# Supplementary Note: Sequential substitutions in a nanobody directed at a VapC family toxin

The target was a type II toxin-antitoxin system VapC family toxin from a Chloroflexia bacterium, possibly one domain of a longer protein. The binder was a nanobody of 119 residues. Every structure and every binding outcome below was computed by a structure prediction model, and none was measured. Whether any of these designs binds in reality is unknown.

Target sequence: MIRTYLDSGVLIAGSRGTPAAVRSVFDLVPDPGRELVSSAFVRLEVLPKAVHHRRLGEVEFYRWVFARVVAWASLDAALVERAEREALDHGLSATDALHVASAIALGAAELVTTERPTKPIHRATGVAVVAL

Starting nanobody sequence: QVQLQESGGGLVQAGGSLRLSCAASGITLSNNDVAWYRQTPGKQRERIAIILTGGIIKYVDSVKGRFTISRDDAKNTMYLQMNSLIPEDTAVYYCNLMKLYDFGSEHFWGRGTQVTVSS

The predicted pose of the binder on its target:
């Protein structure tokens, strides 16, 4: 089975993106050939805002995904230090660097993103970055 | 306390059918994800069919159209109907229950049942 990390944009696209994006996410999450991994950063990025604005369908979707995550990266000093190195090495934004560092720390075989292949997150080399 | 017990394995000729059962005790199948895995010697277990809570069913390509996973909630039992069997389906088959928490899950396994498909 392939360890798969989904960035926050993928989760958001699965909750309220285009019909094609929603379909892609609903093919990924239940895929018997994959196991999902995630991070405290993804949880922080998507869940509190949806709860605060009472977007119940969105909250149910995130919880549905999160219940099926088999391993979680903590948002701690070590993760931040790895993210800083990824940002330095590849010219990544803080957000992209945190996703990349989390995926690498979890031993993910792939990091799925909504970012087009020309965007900086695809410069990362420690994990295979795949456009949705 | 939690126990999963497979049954229905055995020897069958290519082209034949088998129905595997997995009876659960100490836990309710209906509120959890349930799956069938199989393992051949020297390889990792592979998940071949899954029922998620809410009823989504998925198969790997190698069994799609030939195998059917189902669940009988009244009997707390999961099934795998295996049709059009080929020698490559020879494996130990395991039932699996994934107990869901808010941020993760716990896996429970049966002991496995041998399926052997002869040419």
């Amino acid at each position: 089975m392939i360890r798969t990390y989904l960035d926050s944009g993928v989760l958001i696209a699965g909750s309220r993106g285009t019909p094609a994006a929603v379909r892609s996410v609903f093919d990924l999450v239940p895929d018997p050939g994959r196991e999902l991994v995630s991070s405290a950063f993804v949880r922080l990025e998507v869940l509190p805002k949806a709860v605060h604005h009472r977007r119940l369908g969105e909250v149910e979707f995130y919880r549905w995904v999160f219940a099926r995550v088999v391993a979680w990266a903590s948002l701690d000093a070590a993760l931040v230090e790895r993210a800083e190195r990824e940002a330095l090495d590849h010219g990544l934004s803080a957000t992209d660097a945190l996703h990349v560092a989390s995926a690498i720390a979890l031993g993910a075989a792939e990091l799925v993103t909504t970012e087009r292949p020309t965007k900086p997150i695809h410069r990362a080399t420690g994990v295979a970055v795949v456009a949705l | 306390q939690v126990q999963l017990q497979e049954s229905g394995g055995g020897l069958v000729q290519a082209g034949g059918s088998l129905r595997l059962s997995c009876a659960a005790s100490g836990i309710t199948l209906s509120n959890n994800d349930v799956a069938w895995y199989r393992q051949t010697p020297g390889k990792q277990r592979e998940r071949i069919a899954i029922i998620l809570t809410g009823g989504i069913i998925k198969y790997v390509d190698s069994v799609k159209g030939r195998f059917t996973i189902s669940r009988d909630d009244a009997k707390n039992t999961m099934y795998l109907q295996m049709n059009s069997l080929i020698p490559e389906d020879t494996a130990v088959y395991y039932c699996n229950l994934m107990k869901l928490y808010d941020f993760g899950s716990e896996h429970f396994w049966g002991r496995g049942t041998q399926v052997t498909v002869s040419s």

Residues are numbered sequentially along each chain, so nanobody positions do not follow an antibody numbering scheme.

## The site and the starting interface

The modelled site on the target combined positive charge with greasy and aromatic surface. Helices supplied D27, R43, L47, R63, W64, F66, A67 and R68. Loops supplied M1, P30, D31, P32, G33, V69, V70 and W72, and a strand supplied R34.

The starting nanobody met this surface with three regions. In CDR1, binder D33 formed a salt bridge with target R68. In CDR2, L52 lay against P30, W64 and R68, T53 hydrogen-bonded to R68, I56 touched P30, and K58 paired with D27 while resting on P30 and P32. In CDR3, L100 covered A67 and R68, and F103 sat among R43, L47, F66 and W72, with its backbone hydrogen-bonded to W72. The backbone of G104 was hydrogen-bonded to the backbone of F66. Two framework residues also took part: R47 contacted M1 and P32 and hydrogen-bonded through its side chain to the backbone of D31, P32 and R34, while V60 touched P32.

Each trial below altered the incumbent, meaning the best design so far, and was compared with it.

## Trial 1: N to T at position 31

The substitution was in CDR1. Binding to the target after N to T at position 31 was predicted to be improved, tentatively. Neither N31 nor its replacement T31 held a lasting contact with the target, so the contacts do not explain the gain. T31 was carried forward into the new incumbent.

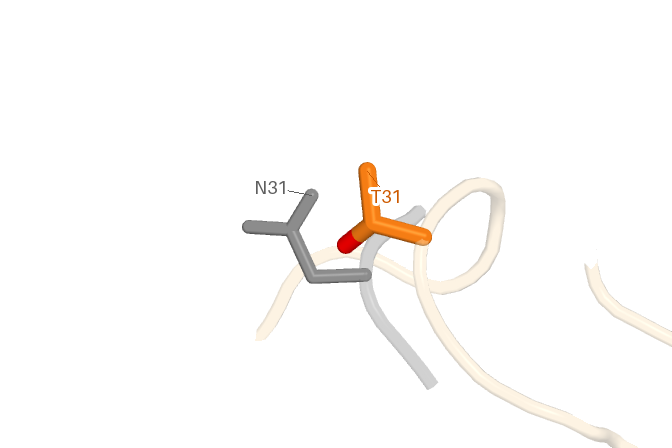
Close-up of N to T at position 31, with the old side chain in gray and the new one in orange; target residues would be blue, but none is close enough to be drawn. Throughout, dashed lines are the polar contacts of just the one model drawn; some don't hold up in repeat predictions, and the text doesn't count them.

## Trial 2: D to N at position 33, L to W at position 52, I to H at position 56

This trial changed one CDR1 residue and two CDR2 residues. On this prediction, the three substitutions together would make binding much weaker. In the incumbent, D33 paired with R68, L52 lay against P30, W64 and R68, and I56 touched P30. The model did not settle on a placement for the variant, so its new contacts cannot be read. Asparagine has no charge with which to keep the salt bridge to R68, which may have contributed, but the three effects cannot be separated. The incumbent was retained.

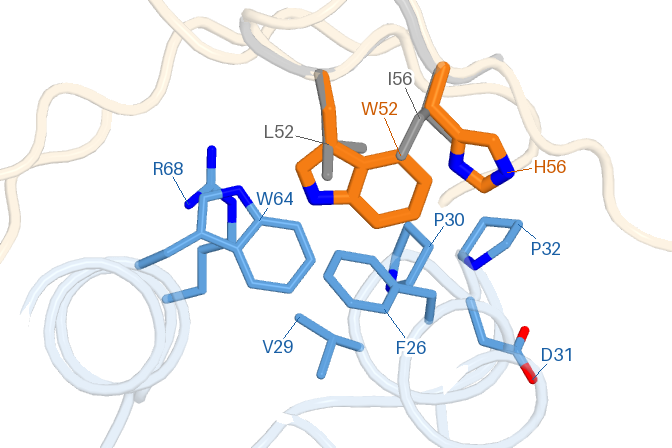
Close-up of L to W at position 52 and I to H at position 56, with the variant laid onto the earlier design's pose, near target residues P30, W64 and R68.

## Trial 3: L to M at position 52, D to E at position 102, S to N at position 105

One substitution was in CDR2 and two were in CDR3. For this variant, the predicted binding affinity improved. M52 kept all the partners of L52, namely P30, W64 and R68, and E102 kept the salt bridge that D102 had made with R63. The clearest new contact was at position 105: S105 had only grazed A67 and V69, whereas the side chain of N105 hydrogen-bonded to the backbone of both. The backbone hydrogen bond between G104 and F66 was lost in this model. The added polar contacts may have helped, although no single substitution can be credited. All three were carried forward.

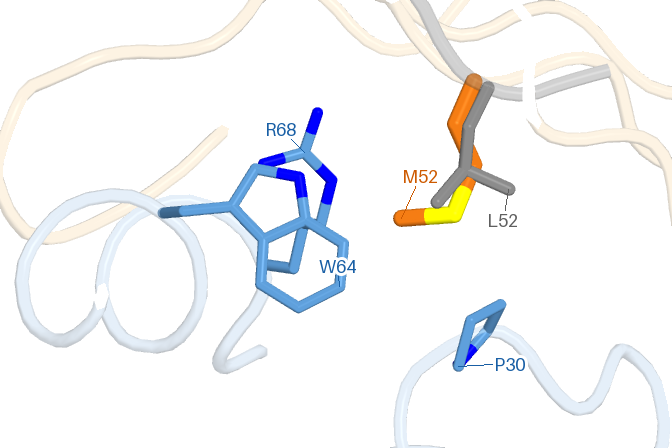
Close-up of L to M at position 52, near target residues P30, W64 and R68.

## Trial 4: Y to F at position 101, E to P at position 102, F to L at position 103

Three neighbouring CDR3 residues changed together. Binding to the target after these substitutions was predicted to be greatly reduced. Y101 had made only light contact with A67, but E102 held the salt bridge with R63, and F103 filled the region around R43, L47, F66 and W72. Proline cannot carry the charge that paired with R63, which is one plausible source of the loss. The variant had no reliable modelled placement, and the trial does not divide the blame. The incumbent stood.

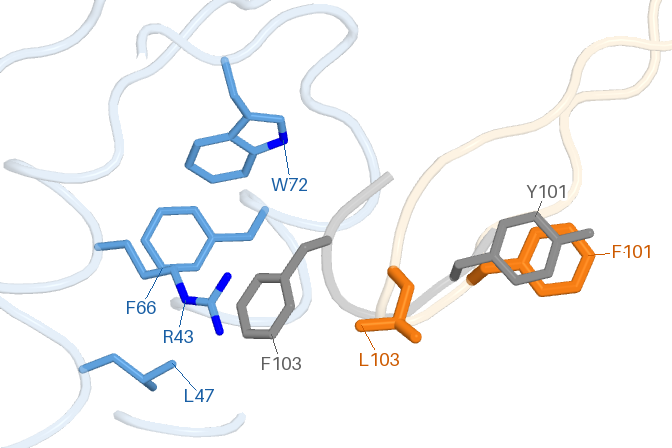
Close-up of Y to F at position 101 and F to L at position 103, with the variant laid onto the earlier design's pose, near target residues R43, L47, F66 and W72.

## Trial 5: K to Y at position 58, L to V at position 100, F to L at position 103

This set spanned CDR2 and CDR3. On this prediction, the combined substitutions would make binding much weaker. In the incumbent, K58 rested on P30 and P32, L100 covered A67 and R68, and F103 occupied its greasy surroundings. Valine is smaller than leucine, and leucine lacks the aromatic ring of phenylalanine, so coverage may have been lost at both CDR3 positions. With no dependable pose for the variant, that remains an inference about the group. None of the three was kept.

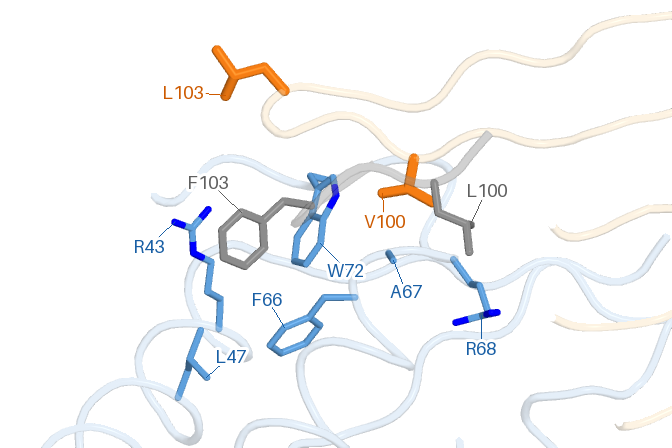
Close-up of L to V at position 100 and F to L at position 103, with the variant laid onto the earlier design's pose, near target residues R43, L47, F66, A67, R68 and W72.

## Trial 6: Y to L at position 101

This CDR3 substitution was made alone. For the Y to L variant, the predicted binding affinity declined sharply. Y101 had only a slight contact with A67, which makes so large a drop hard to account for. The model gave no trustworthy placement for the variant, and the known contacts do not explain the result. Y101 remained in the incumbent.

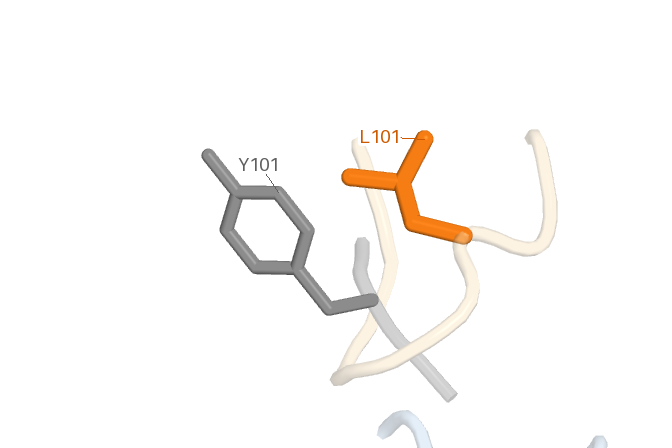
Close-up of Y to L at position 101, where no target residue is close enough to be drawn.

## Trial 7: Y to I at position 59, E to I at position 102, G to W at position 104

One CDR2 residue and two CDR3 residues changed. Binding to the target after these substitutions was predicted to be greatly reduced. Y59 had lightly touched P32, E102 had paired with R63, and G104 had sat close to F66, A67 and V69. Isoleucine cannot form a salt bridge with R63, and tryptophan is far larger than the glycine it replaced, so either change could have been costly. The variant's own contacts were not resolved, and the incumbent was unchanged.

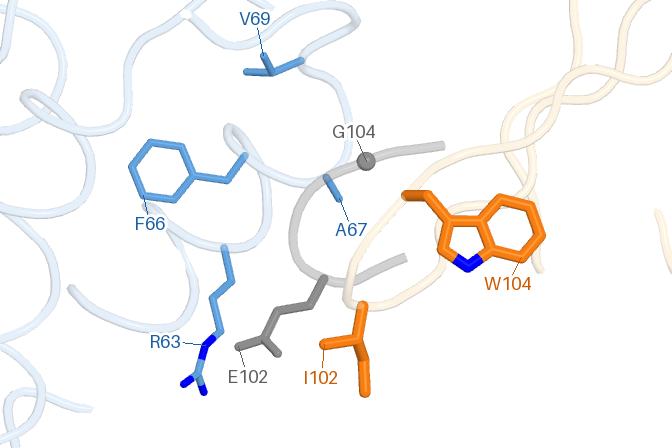
Close-up of E to I at position 102 and G to W at position 104, with the variant laid onto the earlier design's pose, near target residues R63, F66, A67 and V69.

## Trial 8: F to W at position 103

This trial exchanged one aromatic CDR3 residue for a larger one. On this prediction, F to W at position 103 would make binding much weaker. F103 had contacted R43, L47, F66 and W72, and its backbone had hydrogen-bonded to W72. W103 still reached R43 and L47 and gained R63, but it lost F66, W72 and the backbone hydrogen bond. E102 also gained contact with R63, without rescuing the prediction. The larger side chain probably fitted this region poorly. F103 was retained.

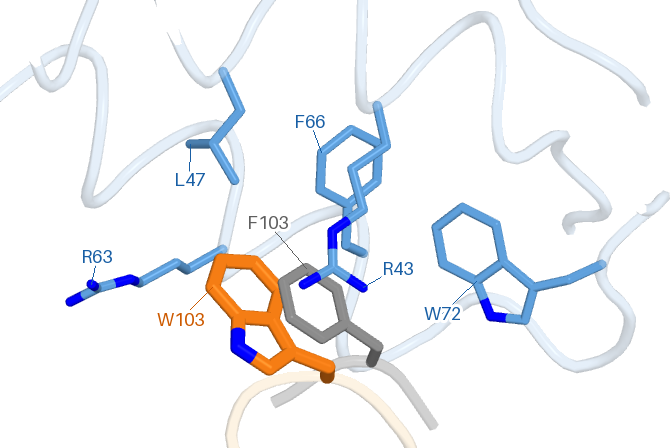
Close-up of F to W at position 103, near target residues R43, L47, R63, F66 and W72.

## Trial 9: G to A at position 104

The substitution added a single methyl group in CDR3. For the G to A variant, the predicted binding affinity declined sharply. G104 had been in slight contact with F66, A67 and V69. Its closeness to the target suggests that there was little room for even a small side chain, though the variant's placement was too uncertain to show this directly. G104 stayed in the incumbent.

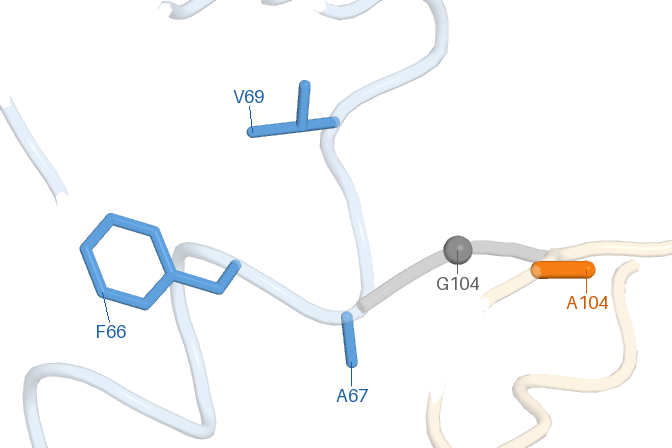
Close-up of G to A at position 104, with the variant laid onto the earlier design's pose, near target residues F66, A67 and V69.

## Trial 10: M to E at position 52, Y to N at position 101, E to W at position 102

This trial changed CDR2 once and CDR3 twice. Binding to the target after these substitutions was predicted to be greatly reduced. M52 had lain against P30, W64 and R68, Y101 had grazed A67, and E102 had paired with R63. Tryptophan at position 102 could not preserve that charge pairing, which may be part of the explanation. No firm pose emerged, and the individual contributions are unknown. The incumbent was retained.

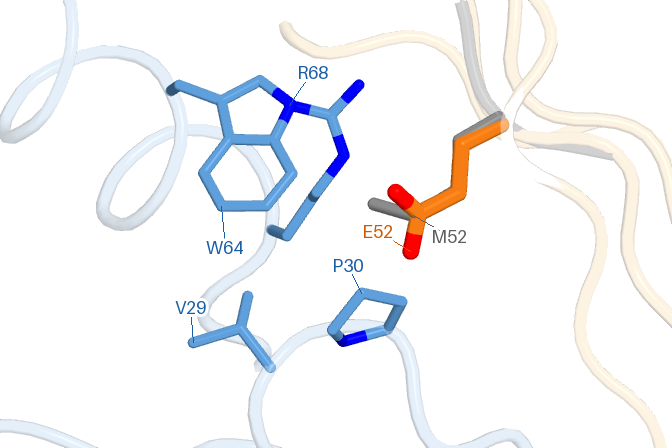
Close-up of M to E at position 52, with the variant laid onto the earlier design's pose, near target residues P30, W64 and R68.

## Trial 11: D to E at position 33, I to M at position 56, L to P at position 100

All three binding loops were altered. On this prediction, the combined substitutions would make binding much weaker. D33 had formed the salt bridge with R68, I56 had touched P30, and L100 had covered A67 and R68. Glutamate preserves the negative charge of D33 but is longer, so charge alone did not secure a good prediction. Proline's rigidity may have disturbed CDR3. The model left the variant's contacts unresolved, and none of the substitutions was adopted.

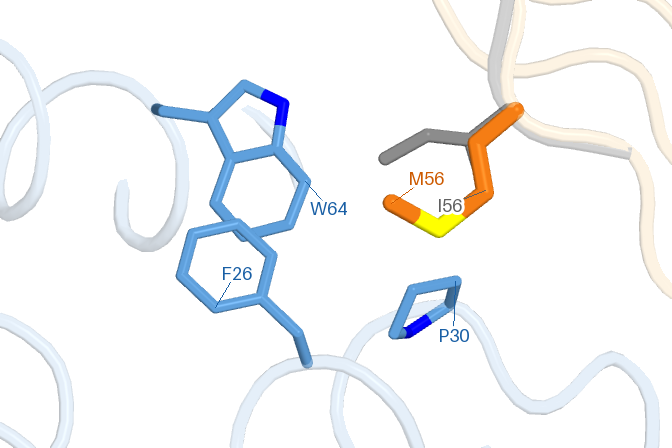
Close-up of I to M at position 56, with the variant laid onto the earlier design's pose, near target residues P30 and W64.

## Trial 12: D to E at position 33, T to Y at position 53, F to D at position 103

Again, each binding loop received one substitution. For this variant, the predicted binding affinity declined sharply. D33 had paired with R68, T53 had hydrogen-bonded to R68, and F103 had occupied the surface formed by R43, L47, F66 and W72. Aspartate is small and charged, a poor substitute for an aromatic ring beside L47 and F66, although R43 lies nearby. That is a likely contributor, not an isolated cause, because the variant was not confidently placed. The incumbent stood.

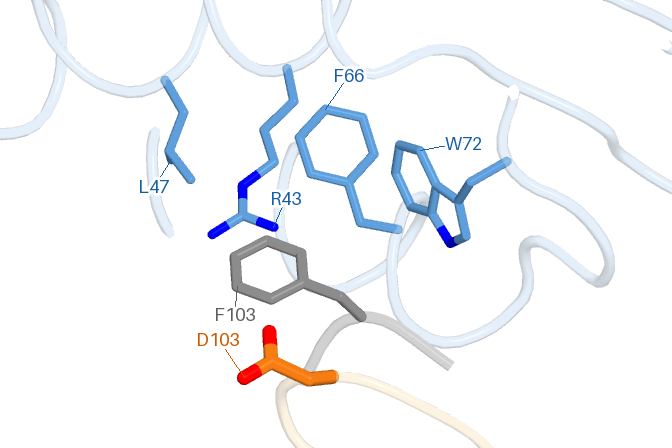
Close-up of F to D at position 103, with the variant laid onto the earlier design's pose, near target residues R43, L47, F66 and W72.

## Trial 13: H to Q at position 107

This single substitution was late in CDR3. Binding to the target after H to Q at position 107 was predicted to be improved, tentatively. H107 had no lasting target contact, while Q107 came into slight contact with V70. So small a contact is weak grounds for explaining the gain. Q107 was carried forward into the new incumbent.

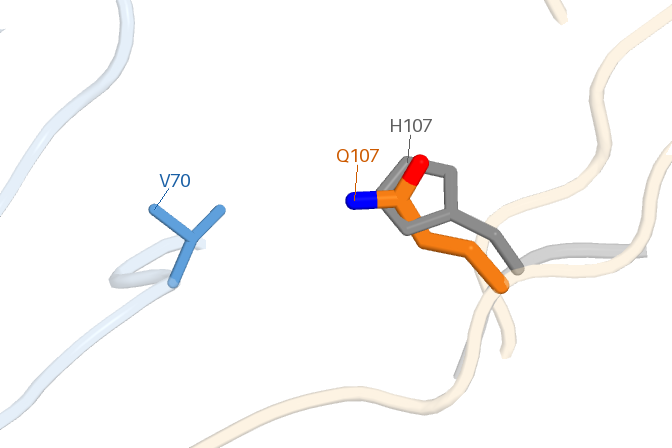
Close-up of H to Q at position 107, near target residue V70.

## Trial 14: M to T at position 52, I to F at position 56, Y to L at position 101

Two CDR2 residues and one CDR3 residue changed. On this prediction, the three substitutions together would make binding much weaker. M52 had covered P30, W64 and R68, I56 had touched P30, and Y101 had lightly contacted A67. Threonine is shorter than methionine and may have covered less of that surface. The variant's arrangement was not reliably modelled, so the loss belongs to the set. The incumbent was unchanged.

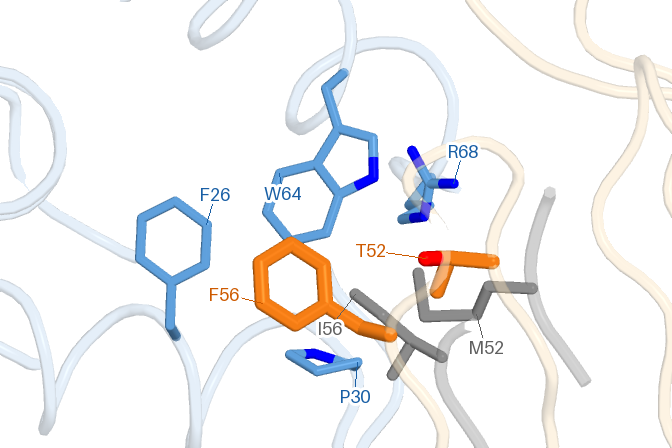
Close-up of M to T at position 52 and I to F at position 56, near target residues P30, W64 and R68.

## Trial 15: F to L at position 103

Here the leucine substitution at position 103 stood alone. For the F to L variant, the predicted binding affinity declined. F103 had contacted R43, L47 and F66, with a backbone hydrogen bond to W72. L103 kept no lasting contact with the target. The smaller, non-aromatic side chain probably could not fill the same space. F103 was retained.

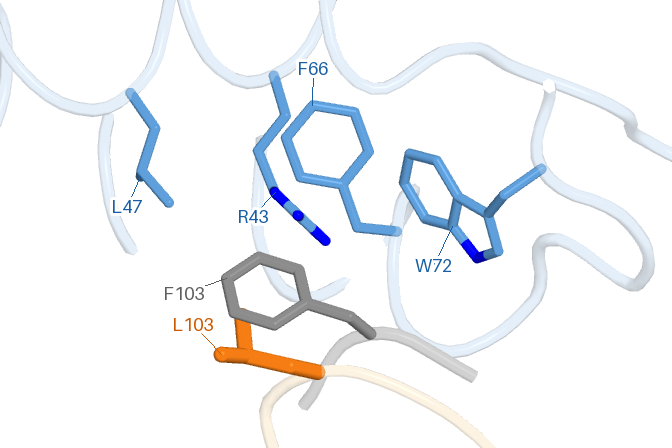
Close-up of F to L at position 103, near target residues R43, L47, F66 and W72.

## Trial 16: Y to L at position 101

This substitution had appeared alone in trial 6, but the incumbent now carried Q107 instead of H107. Binding to the target after Y to L at position 101 was predicted to be about unchanged, tentatively. L101 kept the light contact with A67, and the side chain of R47 gained a hydrogen bond to the backbone of D31. The contacts do not explain why the same substitution fared so differently in the two backgrounds. With no clear gain, Y101 stayed.

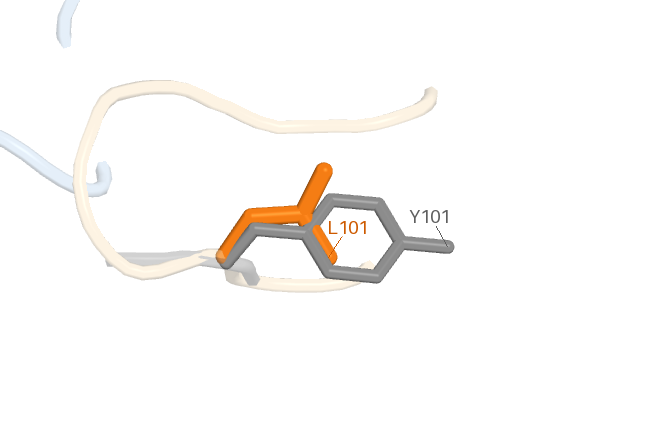
Close-up of Y to L at position 101, where no target residue is close enough to be drawn.

## Trial 17: L to I at position 29, I to T at position 57, M to R at position 98

The substitutions fell in CDR1, CDR2 and CDR3 respectively. On this prediction, they would together make binding weaker. Positions 29 and 57 had no lasting target contact before or after. M98 had lain against R68, whereas R98 placed a second positive charge near it. Repulsion between the two may have outweighed a new hydrogen bond from the R47 side chain to the backbone of D31. The group was not carried forward.

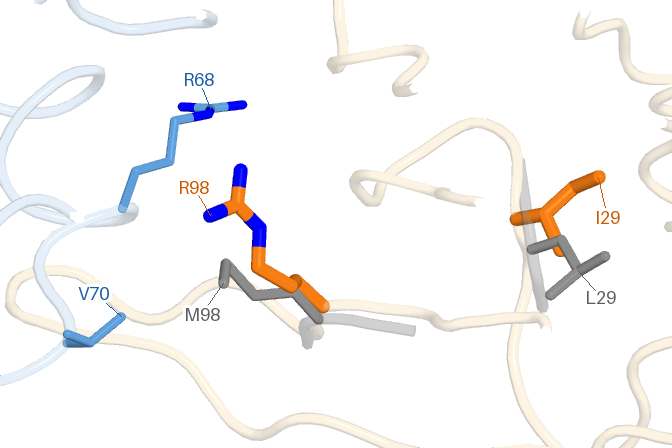
Close-up of L to I at position 29 and M to R at position 98, near target residues R68 and V70.

## Trial 18: M to R at position 98

The CDR3 substitution from the preceding trial was now made alone. For the M to R variant, the predicted binding affinity declined sharply. R98 again brought like charge close to R68 in place of the M98 contact, and a new contact between I56 and W64 did not compensate. This isolated result supports charge repulsion as a likely problem at position 98. M98 was retained.

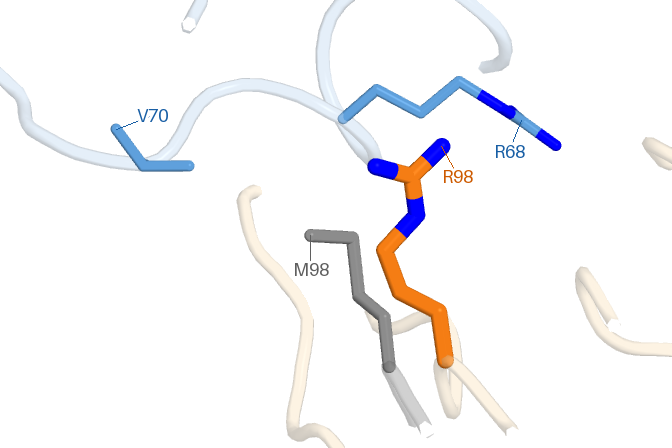
Close-up of M to R at position 98, near target residues R68 and V70.

## The final design

The best design overall was the incumbent established in trial 13. It carried T31, M52, E102, N105 and Q107, and was predicted to bind far better than the starting nanobody. Its modelled interface was confident and included the backbone hydrogen bond between G104 and F66 that had been absent from the trial 3 model.

Final nanobody sequence: QVQLQESGGGLVQAGGSLRLSCAASGITLSTNDVAWYRQTPGKQRERIAIIMTGGIIKYVDSVKGRFTISRDDAKNTMYLQMNSLIPEDTAVYYCNLMKLYEFGNEQFWGRGTQVTVSS

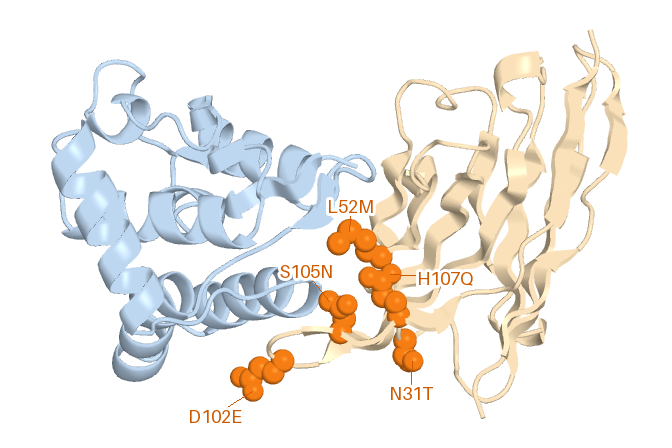
The whole final complex, with the target in pale blue, the binder in pale orange, and the side chains that differ from the start shown as orange spheres.

## What this target wants from a binder

The predictions most clearly favor phenylalanine at position 103, against R43, L47 and F66. Leucine and tryptophan each lowered predicted binding when tried alone, so neither greasiness nor aromaticity was sufficient; size appears to matter as well. Aspartate there also failed, but only in company. Glycine is favored at position 104, where alanine alone was costly and tryptophan failed within a group.

Charge should suit the target's arginines. An uncharged side chain such as methionine is favored over arginine at position 98, near R68. An acidic residue at position 102 can pair with R63: aspartate and glutamate both did so, while proline, isoleucine and tryptophan appeared only in losing groups. Aspartate at position 33 pairs with R68, and neither asparagine nor glutamate succeeded there, though neither was tried alone.

Around P30, W64 and R68, position 52 accommodated leucine or methionine. Tryptophan, glutamate and threonine all occurred in losing combinations, so caution is warranted without a firm verdict. The same doubt covers replacements of T53, I56, K58 and L100, whose existing contacts are reasonable to preserve. N105 offers useful side-chain hydrogen bonds to the backbone of A67 and V69, but its benefit was never isolated.

Contacts do not settle everything. T31 and Q107 accompanied predicted gains with little or no direct contact, and leucine at position 101 was harmful in one background and neutral in another. The predictions therefore favor keeping the central contacts intact, avoiding added positive charge near R68 and added bulk at G104, and rechecking peripheral substitutions whenever the surrounding sequence changes.